# Mutations at the interface of a nanobody with Gar-IM

The site on Gar-IM, a protein from Lactobacillaceae, posed a problem of mixed chemistry. Its helices and their connecting loop set apolar and aromatic side chains beside amides, charged groups and exposed backbone. A binder had to cover this surface while compensating any polar group that it cut off from water.

Target sequence: MVVNVEAILPKVVDILKHQKNAQINEDMLNKLYDFVLDPDIKDHERKFGLMAKADMEKGRYNVAVLQQTLISLQRESMQFGLSRDAGKLYDDFQALYDQNLPFGTNRGALGTLSSYLDS

Starting nanobody: EVQLLESGGGLVQPGGSLRLSCAASGFTFSSYFMSWVRQAPGKGPEWVSGISSDGSSTYYADSVKGRFTISRDNSKNTLYLQMNSLRAEDTAVYYCAKSKKSGGIILIFYRGQGTLVTVSS

In silico complex, binder last:
Amino acid sequence: MVVNVEAILPKVVDILKHQKNAQINEDMLNKLYDFVLDPDIKDHERKFGLMAKADMEKGRYNVAVLQQTLISLQRESMQFGLSRDAGKLYDDFQALYDQNLPFGTNRGALGTLSSYLDS
Amino acid sequence: EVQLLESGGGLVQPGGSLRLSCAASGFTFSSYFMSWVRQAPGKGPEWVSGISSDGSSTYYADSVKGRFTISRDNSKNTLYLQMNSLRAEDTAVYYCAKSKKSGGIILIFYRGQGTLVTVSS
Repeated sequence: MVVNVEAILPKVVDILKHQKNAQINEDMLNKLYDFVLDPDIKDHERKFGLMAKADMEKGRYNVAVLQQTLISLQRESMQFGLSRDAGKLYDDFQALYDQNLPFGTNRGALGTLSSYLDS
Repeated sequence: EVQLLESGGGLVQPGGSLRLSCAASGFTFSSYFMSWVRQAPGKGPEWVSGISSDGSSTYYADSVKGRFTISRDNSKNTLYLQMNSLRAEDTAVYYCAKSKKSGGIILIFYRGQGTLVTVSS
């Protein structure tokens, strides 16, 4: 019996997308947990880290949290400079964001999100 | 301890030129992407220009392209900004910044005390 690869492939791709997204969410939460407990980060960095962590725990869309965290880090960088470990968080979250780029959410969100600390 | 000391600012008429220098110490200068950031009175900071660690790539904000030239001398741990065709809107405190390029944006880790550039008639 020959298995129809074209009929099976879309279902396999869907399963792999779900596993990849769950992996990204787990990675984000682990990194945020370690970050907010890090004694070497600045107070502003801890504050937006806690906000991003809470968003993930509430089930907010992971790409939106990635973008808002990256914007927060960039704006804090410009105003005050980043701690080394906040710079590492940026690299880690940028890498996770890049894993989502093939699905095209980048263009619409870049200018519409504010820093977590803009309120 | 990281130290960045900017110099070369001053008062200049529109159309004039200035060259800024930044003496770096306390870190391996040749390993870092370096930037110039400016802050006009009453405004937020603005990234102006950046240069890769070996000097092979240079980057400019649209507002200064064609007028400003960033350079570095890794043997002297010194960053430079040549500013030509200066305009009143270039008036700002200019900061040298230890930075990195990540995902198409520039992150600032440390900036110096700055040097004031005033462009006025």

No binding was measured; the structures and outcomes alike were computed predictions. Each mutant was compared with the parent sequence, meaning the best design at that point. Residues were numbered sequentially along each chain, not by an antibody scheme.

## L107Q

The L107Q mutation, in the binder's CDR3 loop, was predicted to make it bind the target far worse. L107 had rested against target L82 and Y90, whereas the mutant could not be placed reliably on the target. A polar amide was probably a poor substitute for leucine against these largely apolar side chains. Leucine was retained.

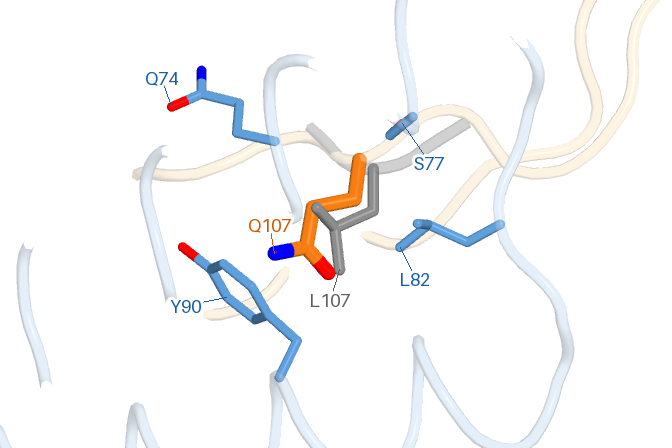
L107Q laid onto the parent's pose, with the old side chain in gray, the new one in orange and target Q74, S77, L82 and Y90 in blue. Here and below, any dashes link polar atoms that lie close in one sampled model; the description keeps to bonds found in a majority of the models.

## F109D

Per the model, F109D in CDR3 probably impaired recognition of the target severely. The phenyl ring had covered target L82 and G87, and no dependable complex emerged without it. Glycine leaves room for a ring to lie close to the backbone, and aspartate likely forfeited that fit while adding a charge that is costly to bury. The mutation was dropped.

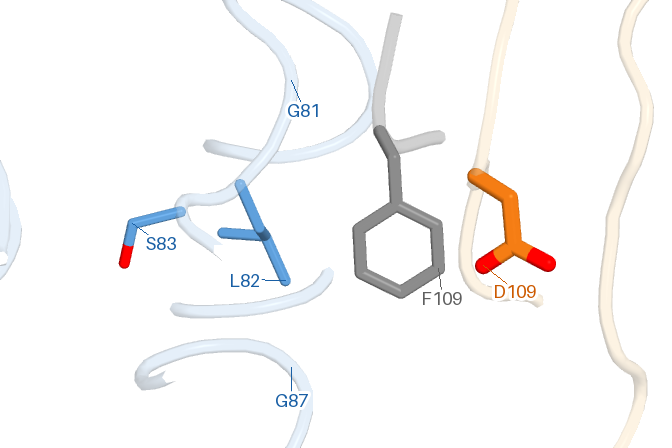
F109D beside target G81, L82, S83 and G87.

## L107N

Benchmarked against the parent sequence, the L107N mutant ranked far lower for predicted binding. Leucine's contacts with target L82 and Y90 gave way to an uncertain binding geometry. Amides of different lengths had now fared alike, suggesting that the loss of apolar surface mattered more than reach. The starting design remained the parent sequence.

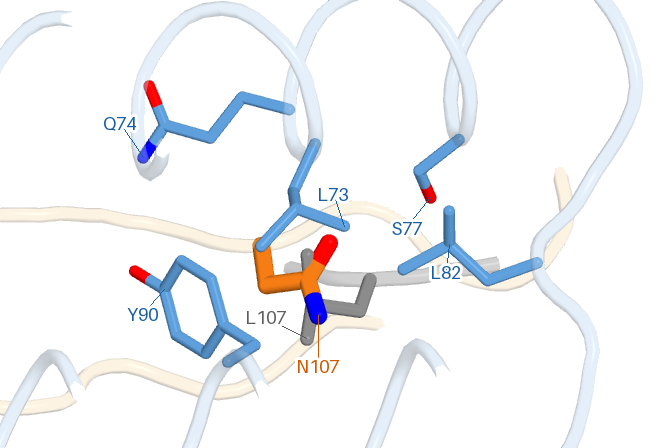
L107N with target L73, Q74, S77, L82 and Y90.

## K100Q/I108T

In comparison to the parent sequence, the binder carrying K100Q/I108T in CDR3 showed a loss of predicted affinity. K100 had formed a salt bridge with target D91. I108 had leaned on target S77 while its backbone hydrogen-bonded to that residue and to the backbone of target L82. The mutant had no well-defined placement and was set aside. Removal of the charge, added polarity at position 108, or both could have been responsible.

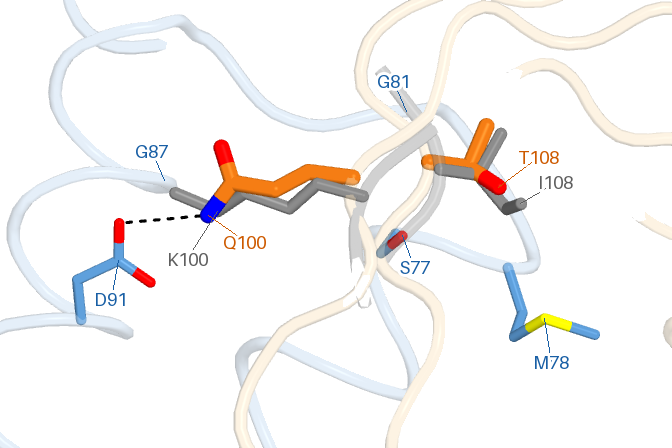
K100Q/I108T with target S77, M78, G81, G87 and D91.

## I105Q

When I105Q was modeled in CDR3, the complex with the target was stabilized. Isoleucine had lain against target Q74 and Y90, whereas glutamine only grazed them, so the contacts did not explain the gain. An amide may simply have been more comfortable in this partly polar setting. The mutant became the parent sequence.

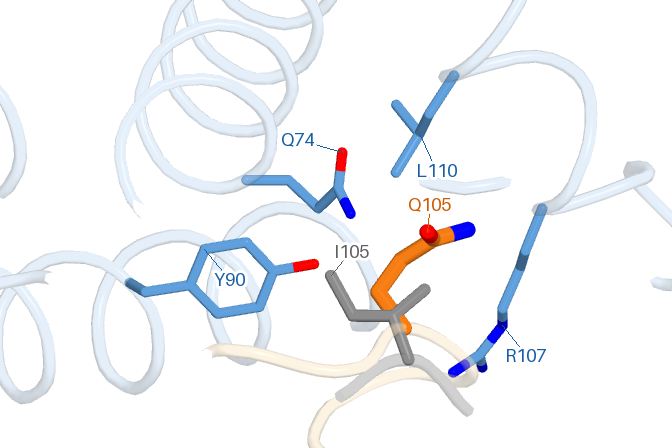
I105Q with the target's Q74, Y90, R107 and L110.

## I106S

The I106S mutation in CDR3 was predicted to make the nanobody bind about as well as before. Isoleucine had made only marginal contact with target Q74 and S77, and serine formed a backbone hydrogen bond to Q74. That bond brought no evident benefit, and the larger side chain appeared dispensable in this background. The parent sequence kept I106.

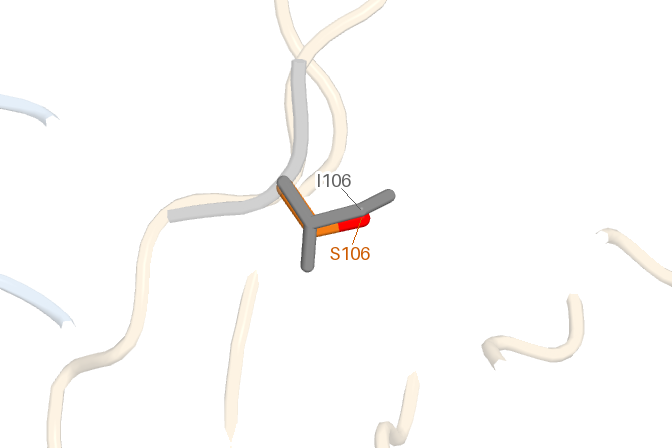
I106S, with no target residue near enough to be drawn.

## I108D

According to the model, I108D probably impaired recognition of the target to a large degree. Isoleucine had contacted target S77 and M78, with backbone hydrogen bonds to target S77 and L82, but the mutant found no convincing orientation. A carboxylate beside methionine would shed water without gaining a countercharge, which may also have disrupted the backbone pairing. The mutation was not kept.

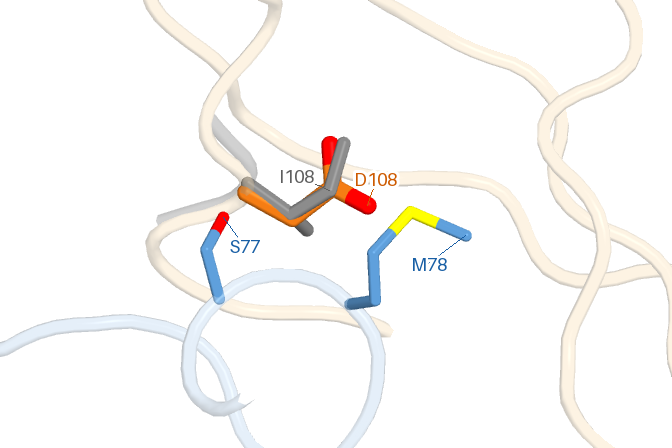
I108D next to target S77 and M78.

## I108V

Set against the parent sequence, the I108V mutant ranked higher for predicted binding. Valine preserved the contacts with target S77 and M78 and the backbone hydrogen bonds to target S77 and L82, so no new interaction accounted for the gain. Like isoleucine, valine is β-branched and favors an extended backbone, and its smaller size may have eased the fit. V108 was carried forward with Q105.

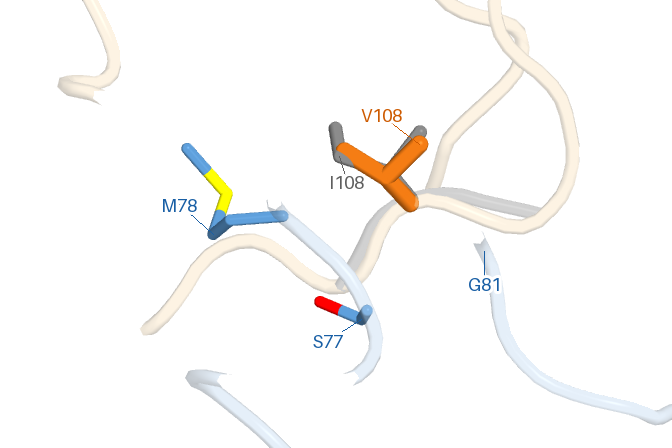
I108V with target S77, M78 and G81.

## V108H

Relative to the parent sequence, the binder carrying V108H showed a large loss of computed affinity. Histidine still met target S77 and M78 and kept valine's backbone hydrogen bonds, leaving the loss unexplained by contacts alone. A bulkier, more polar ring was plausibly harder to accommodate where the two backbones ran close together. Valine stayed.

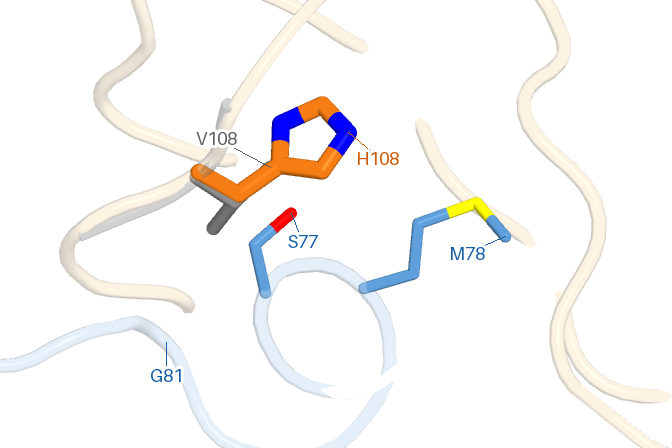
V108H beside target S77, M78 and G81.

## K100H/V108Y

When K100H/V108Y was modeled, the complex was strongly destabilized. The parent's salt bridge from K100 to target D91, and the contacts of V108 with target S77, M78 and L82, could not be assessed in the mutant because its position was uncertain. Histidine is shorter than lysine and mostly neutral, while tyrosine is much larger than valine. Either change could have done the damage, and neither was adopted.

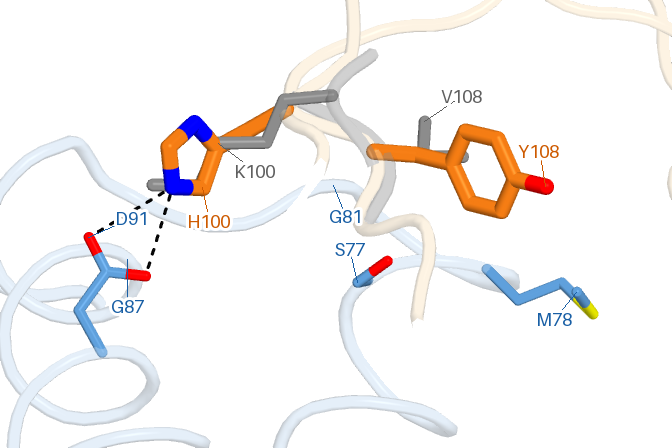
K100H/V108Y with target S77, M78, G81, G87 and D91.

## V108L

The V108L mutation was predicted to make the nanobody bind the target worse. Leucine reproduced valine's contacts with target S77, M78 and L82, and binder Q105 even gained a hydrogen bond to target Q74 and contact with target Y90. The contacts therefore did not explain the decline. A preference for a compact, β-branched apolar residue would fit the series at this position, where valine was retained.

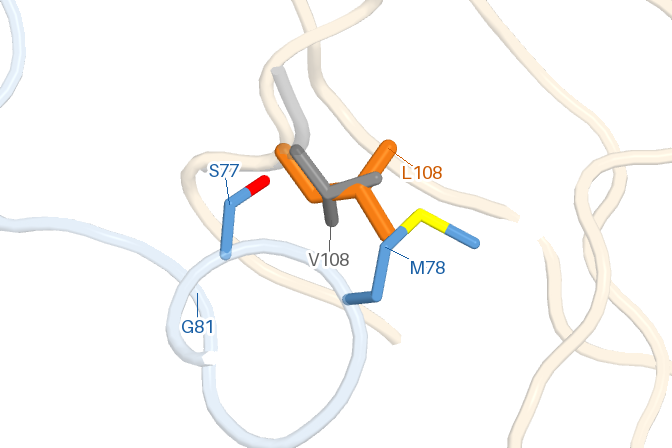
V108L near target S77, M78 and G81.

## F33M/G103F

Per the model, F33M/G103F probably enhanced recognition of the target. Position 33, in CDR1, made no persistent target contact with either side chain. In CDR3, G103 had only brushed target Q94, whereas phenylalanine lay across D91, Q94 and A95 on the target helix. Elsewhere, binder Q105 gained contact with target Y90 and binder F109 with target S83, while binder L107 lost contact with target Q74 and binder V108 stopped packing against target S77.

The added ring offered the more direct explanation, since it could cover alanine and the methylene groups of the polar neighbors. However, neither mutation was tested alone, so the gain could not be assigned. Both entered the parent sequence.

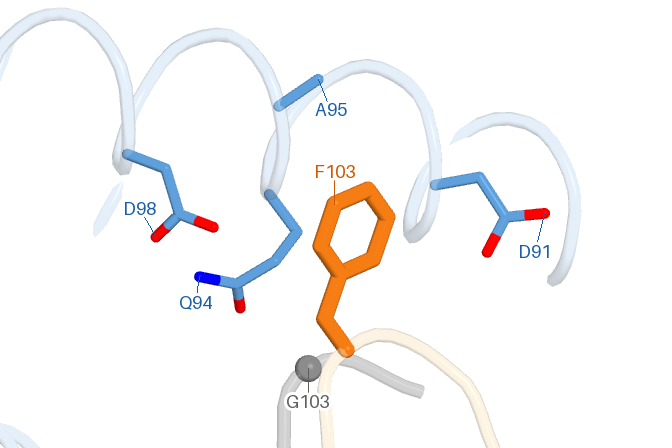
G103F with target D91, Q94, A95 and D98.

## L107G

Benchmarked against the parent sequence, the L107G mutant ranked far lower for computed binding. Glycine removed the side chain that had met target L82 and Y90, and no trustworthy arrangement of the complex remained. Because no polar side chain was introduced, the result suggested that leucine's own packing mattered, although added loop flexibility could have contributed. The mutant was discarded.

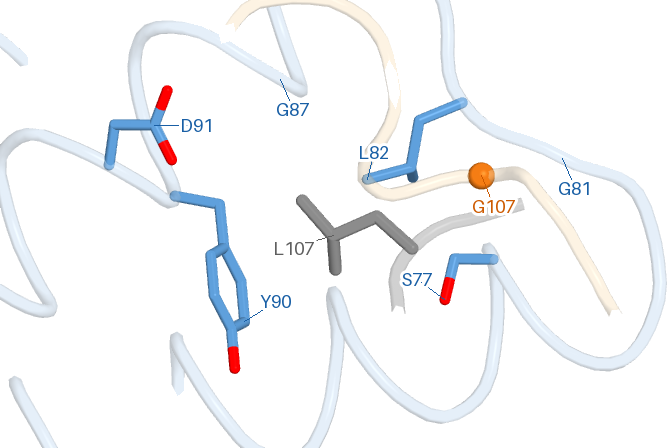
L107G with target S77, G81, L82, G87, Y90 and D91.

## Q105L

In comparison to the parent sequence, the binder carrying Q105L showed a large drop in predicted affinity. In this background glutamine had hydrogen-bonded to target Q74 and rested on target Y90, while leucine only lay against Q74. Binder I106 and V108 also lost contact with target M78, as did binder F109 with target S83. Together with I105Q, this suggested that an amide suited the position better than an aliphatic group, perhaps by helping to seat the loop. Glutamine was kept.

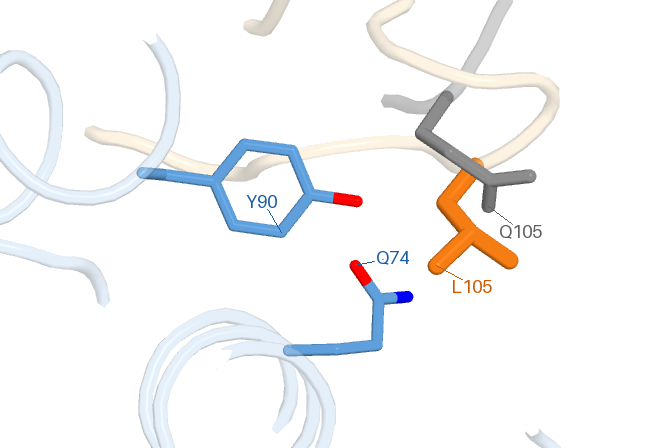
Q105L beside target Q74 and Y90.

## F109E

When F109E was modeled, the complex with the target was greatly destabilized. The ring had spanned target L82, S83 and G87, and the mutant could not be positioned with any certainty. Glutamate's longer reach did not avert the loss seen with aspartate, consistent with a patch that favored an apolar ring over an acid. The parent sequence was unchanged.

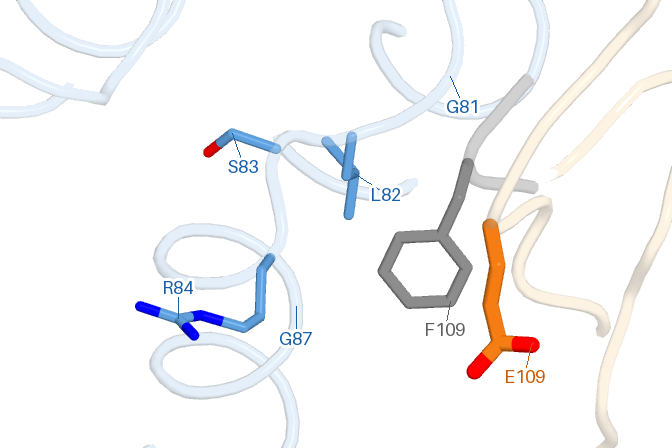
F109E with target G81, L82, S83, R84 and G87.

## L107Y

The L107Y mutation was predicted to make the nanobody bind far worse. Tyrosine kept leucine's contacts with target L82 and Y90, reached target G87, and hydrogen-bonded to the G87 backbone and to target D91. Binder I106 gained a backbone hydrogen bond to target Q74 but lost contact with target M78, and binder F109 lost target L82 and S83. The larger ring probably displaced neighboring packing that was worth more than the new hydrogen bonds. Leucine again stayed.

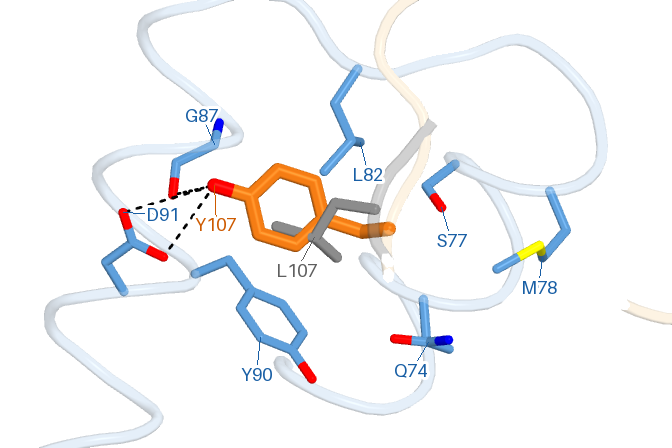
L107Y among target Q74, S77, M78, L82, G87, Y90 and D91.

## K100R

According to the model, K100R probably enhanced recognition of the target. Arginine preserved lysine's salt bridge with target D91 and added a hydrogen bond to the backbone of target G87. Its guanidinium group can donate hydrogen bonds in several directions, which likely let it engage both residues, one helical turn apart. The mutation was carried forward.

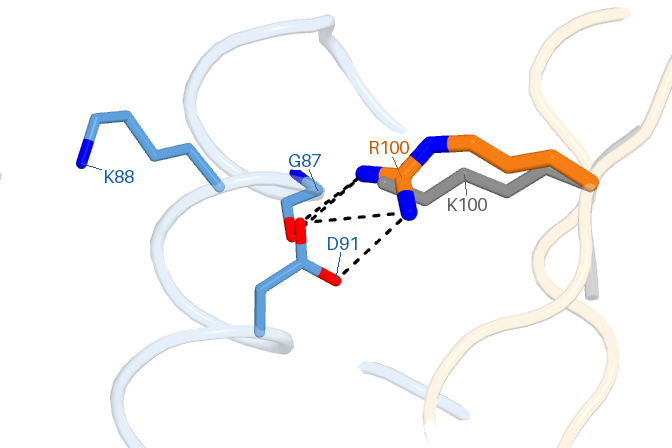
K100R with target G87, K88 and D91.

## S56G

Set against the parent sequence, the S56G mutant ranked about equally for predicted binding. Neither serine nor glycine at this CDR2 position made lasting contact with the target, which probably accounted for the neutral result. Serine was retained.

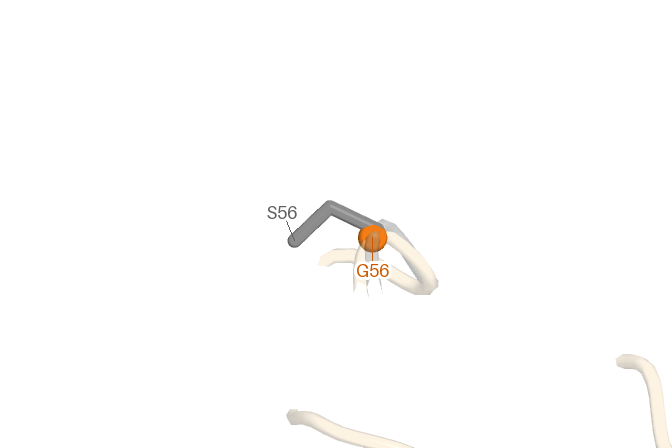
S56G, with no target residue close enough to be shown.

## The design carrying F33M/K100R/G103F/I105Q/I108V

Best design overall: EVQLLESGGGLVQPGGSLRLSCAASGFTFSSYMMSWVRQAPGKGPEWVSGISSDGSSTYYADSVKGRFTISRDNSKNTLYLQMNSLRAEDTAVYYCAKSRKSFGQILVFYRGQGTLVTVSS

This design ranked far above the starting nanobody for predicted binding, and its interface was modeled with confidence. CDR3 dominated the interface, with support from the framework. Binder V37, P45 and W47 joined I106 around target M78, and P45 also met target Q79. Binder R111 lay against Q79 and hydrogen-bonded to the backbone of both target residues.

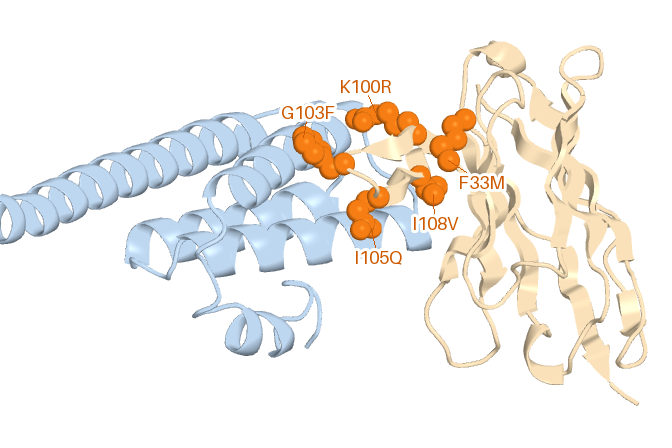
The whole final complex, with the target in pale blue, the binder in pale orange and the side chains that differ from the start as orange spheres.

## What the predictions favored

The predictions favored a closely fitted apolar segment at binder positions 107 to 109. Leucine suited position 107, against target Y90, better than amides, glycine or tyrosine. Valine was the best residue tried at 108, where the side chain met target M78 and the backbone bonded to target S77 and L82. Phenylalanine at 109 covered target L82, S83 and G87, although it was compared only with acids.

Around this segment, the preferred binder had a cation at 100, with arginine ahead of lysine opposite target D91, and glutamine at 105 beside target Y90. Phenylalanine at 103 extended the interface toward target Q94 and A95, but was supported only in combination with F33M. Binder S102, which touched target Y90 and hydrogen-bonded to target D91, was never varied, nor were the framework contacts. Binder positions 56 and 106 each tolerated the one mutation tried.

The changes to avoid, on these predictions, were acids at binder 108 or 109, larger or more polar replacements for valine at 108, aliphatic residues at 105, and polar, missing or oversized side chains at 107, even when they brought extra hydrogen bonds.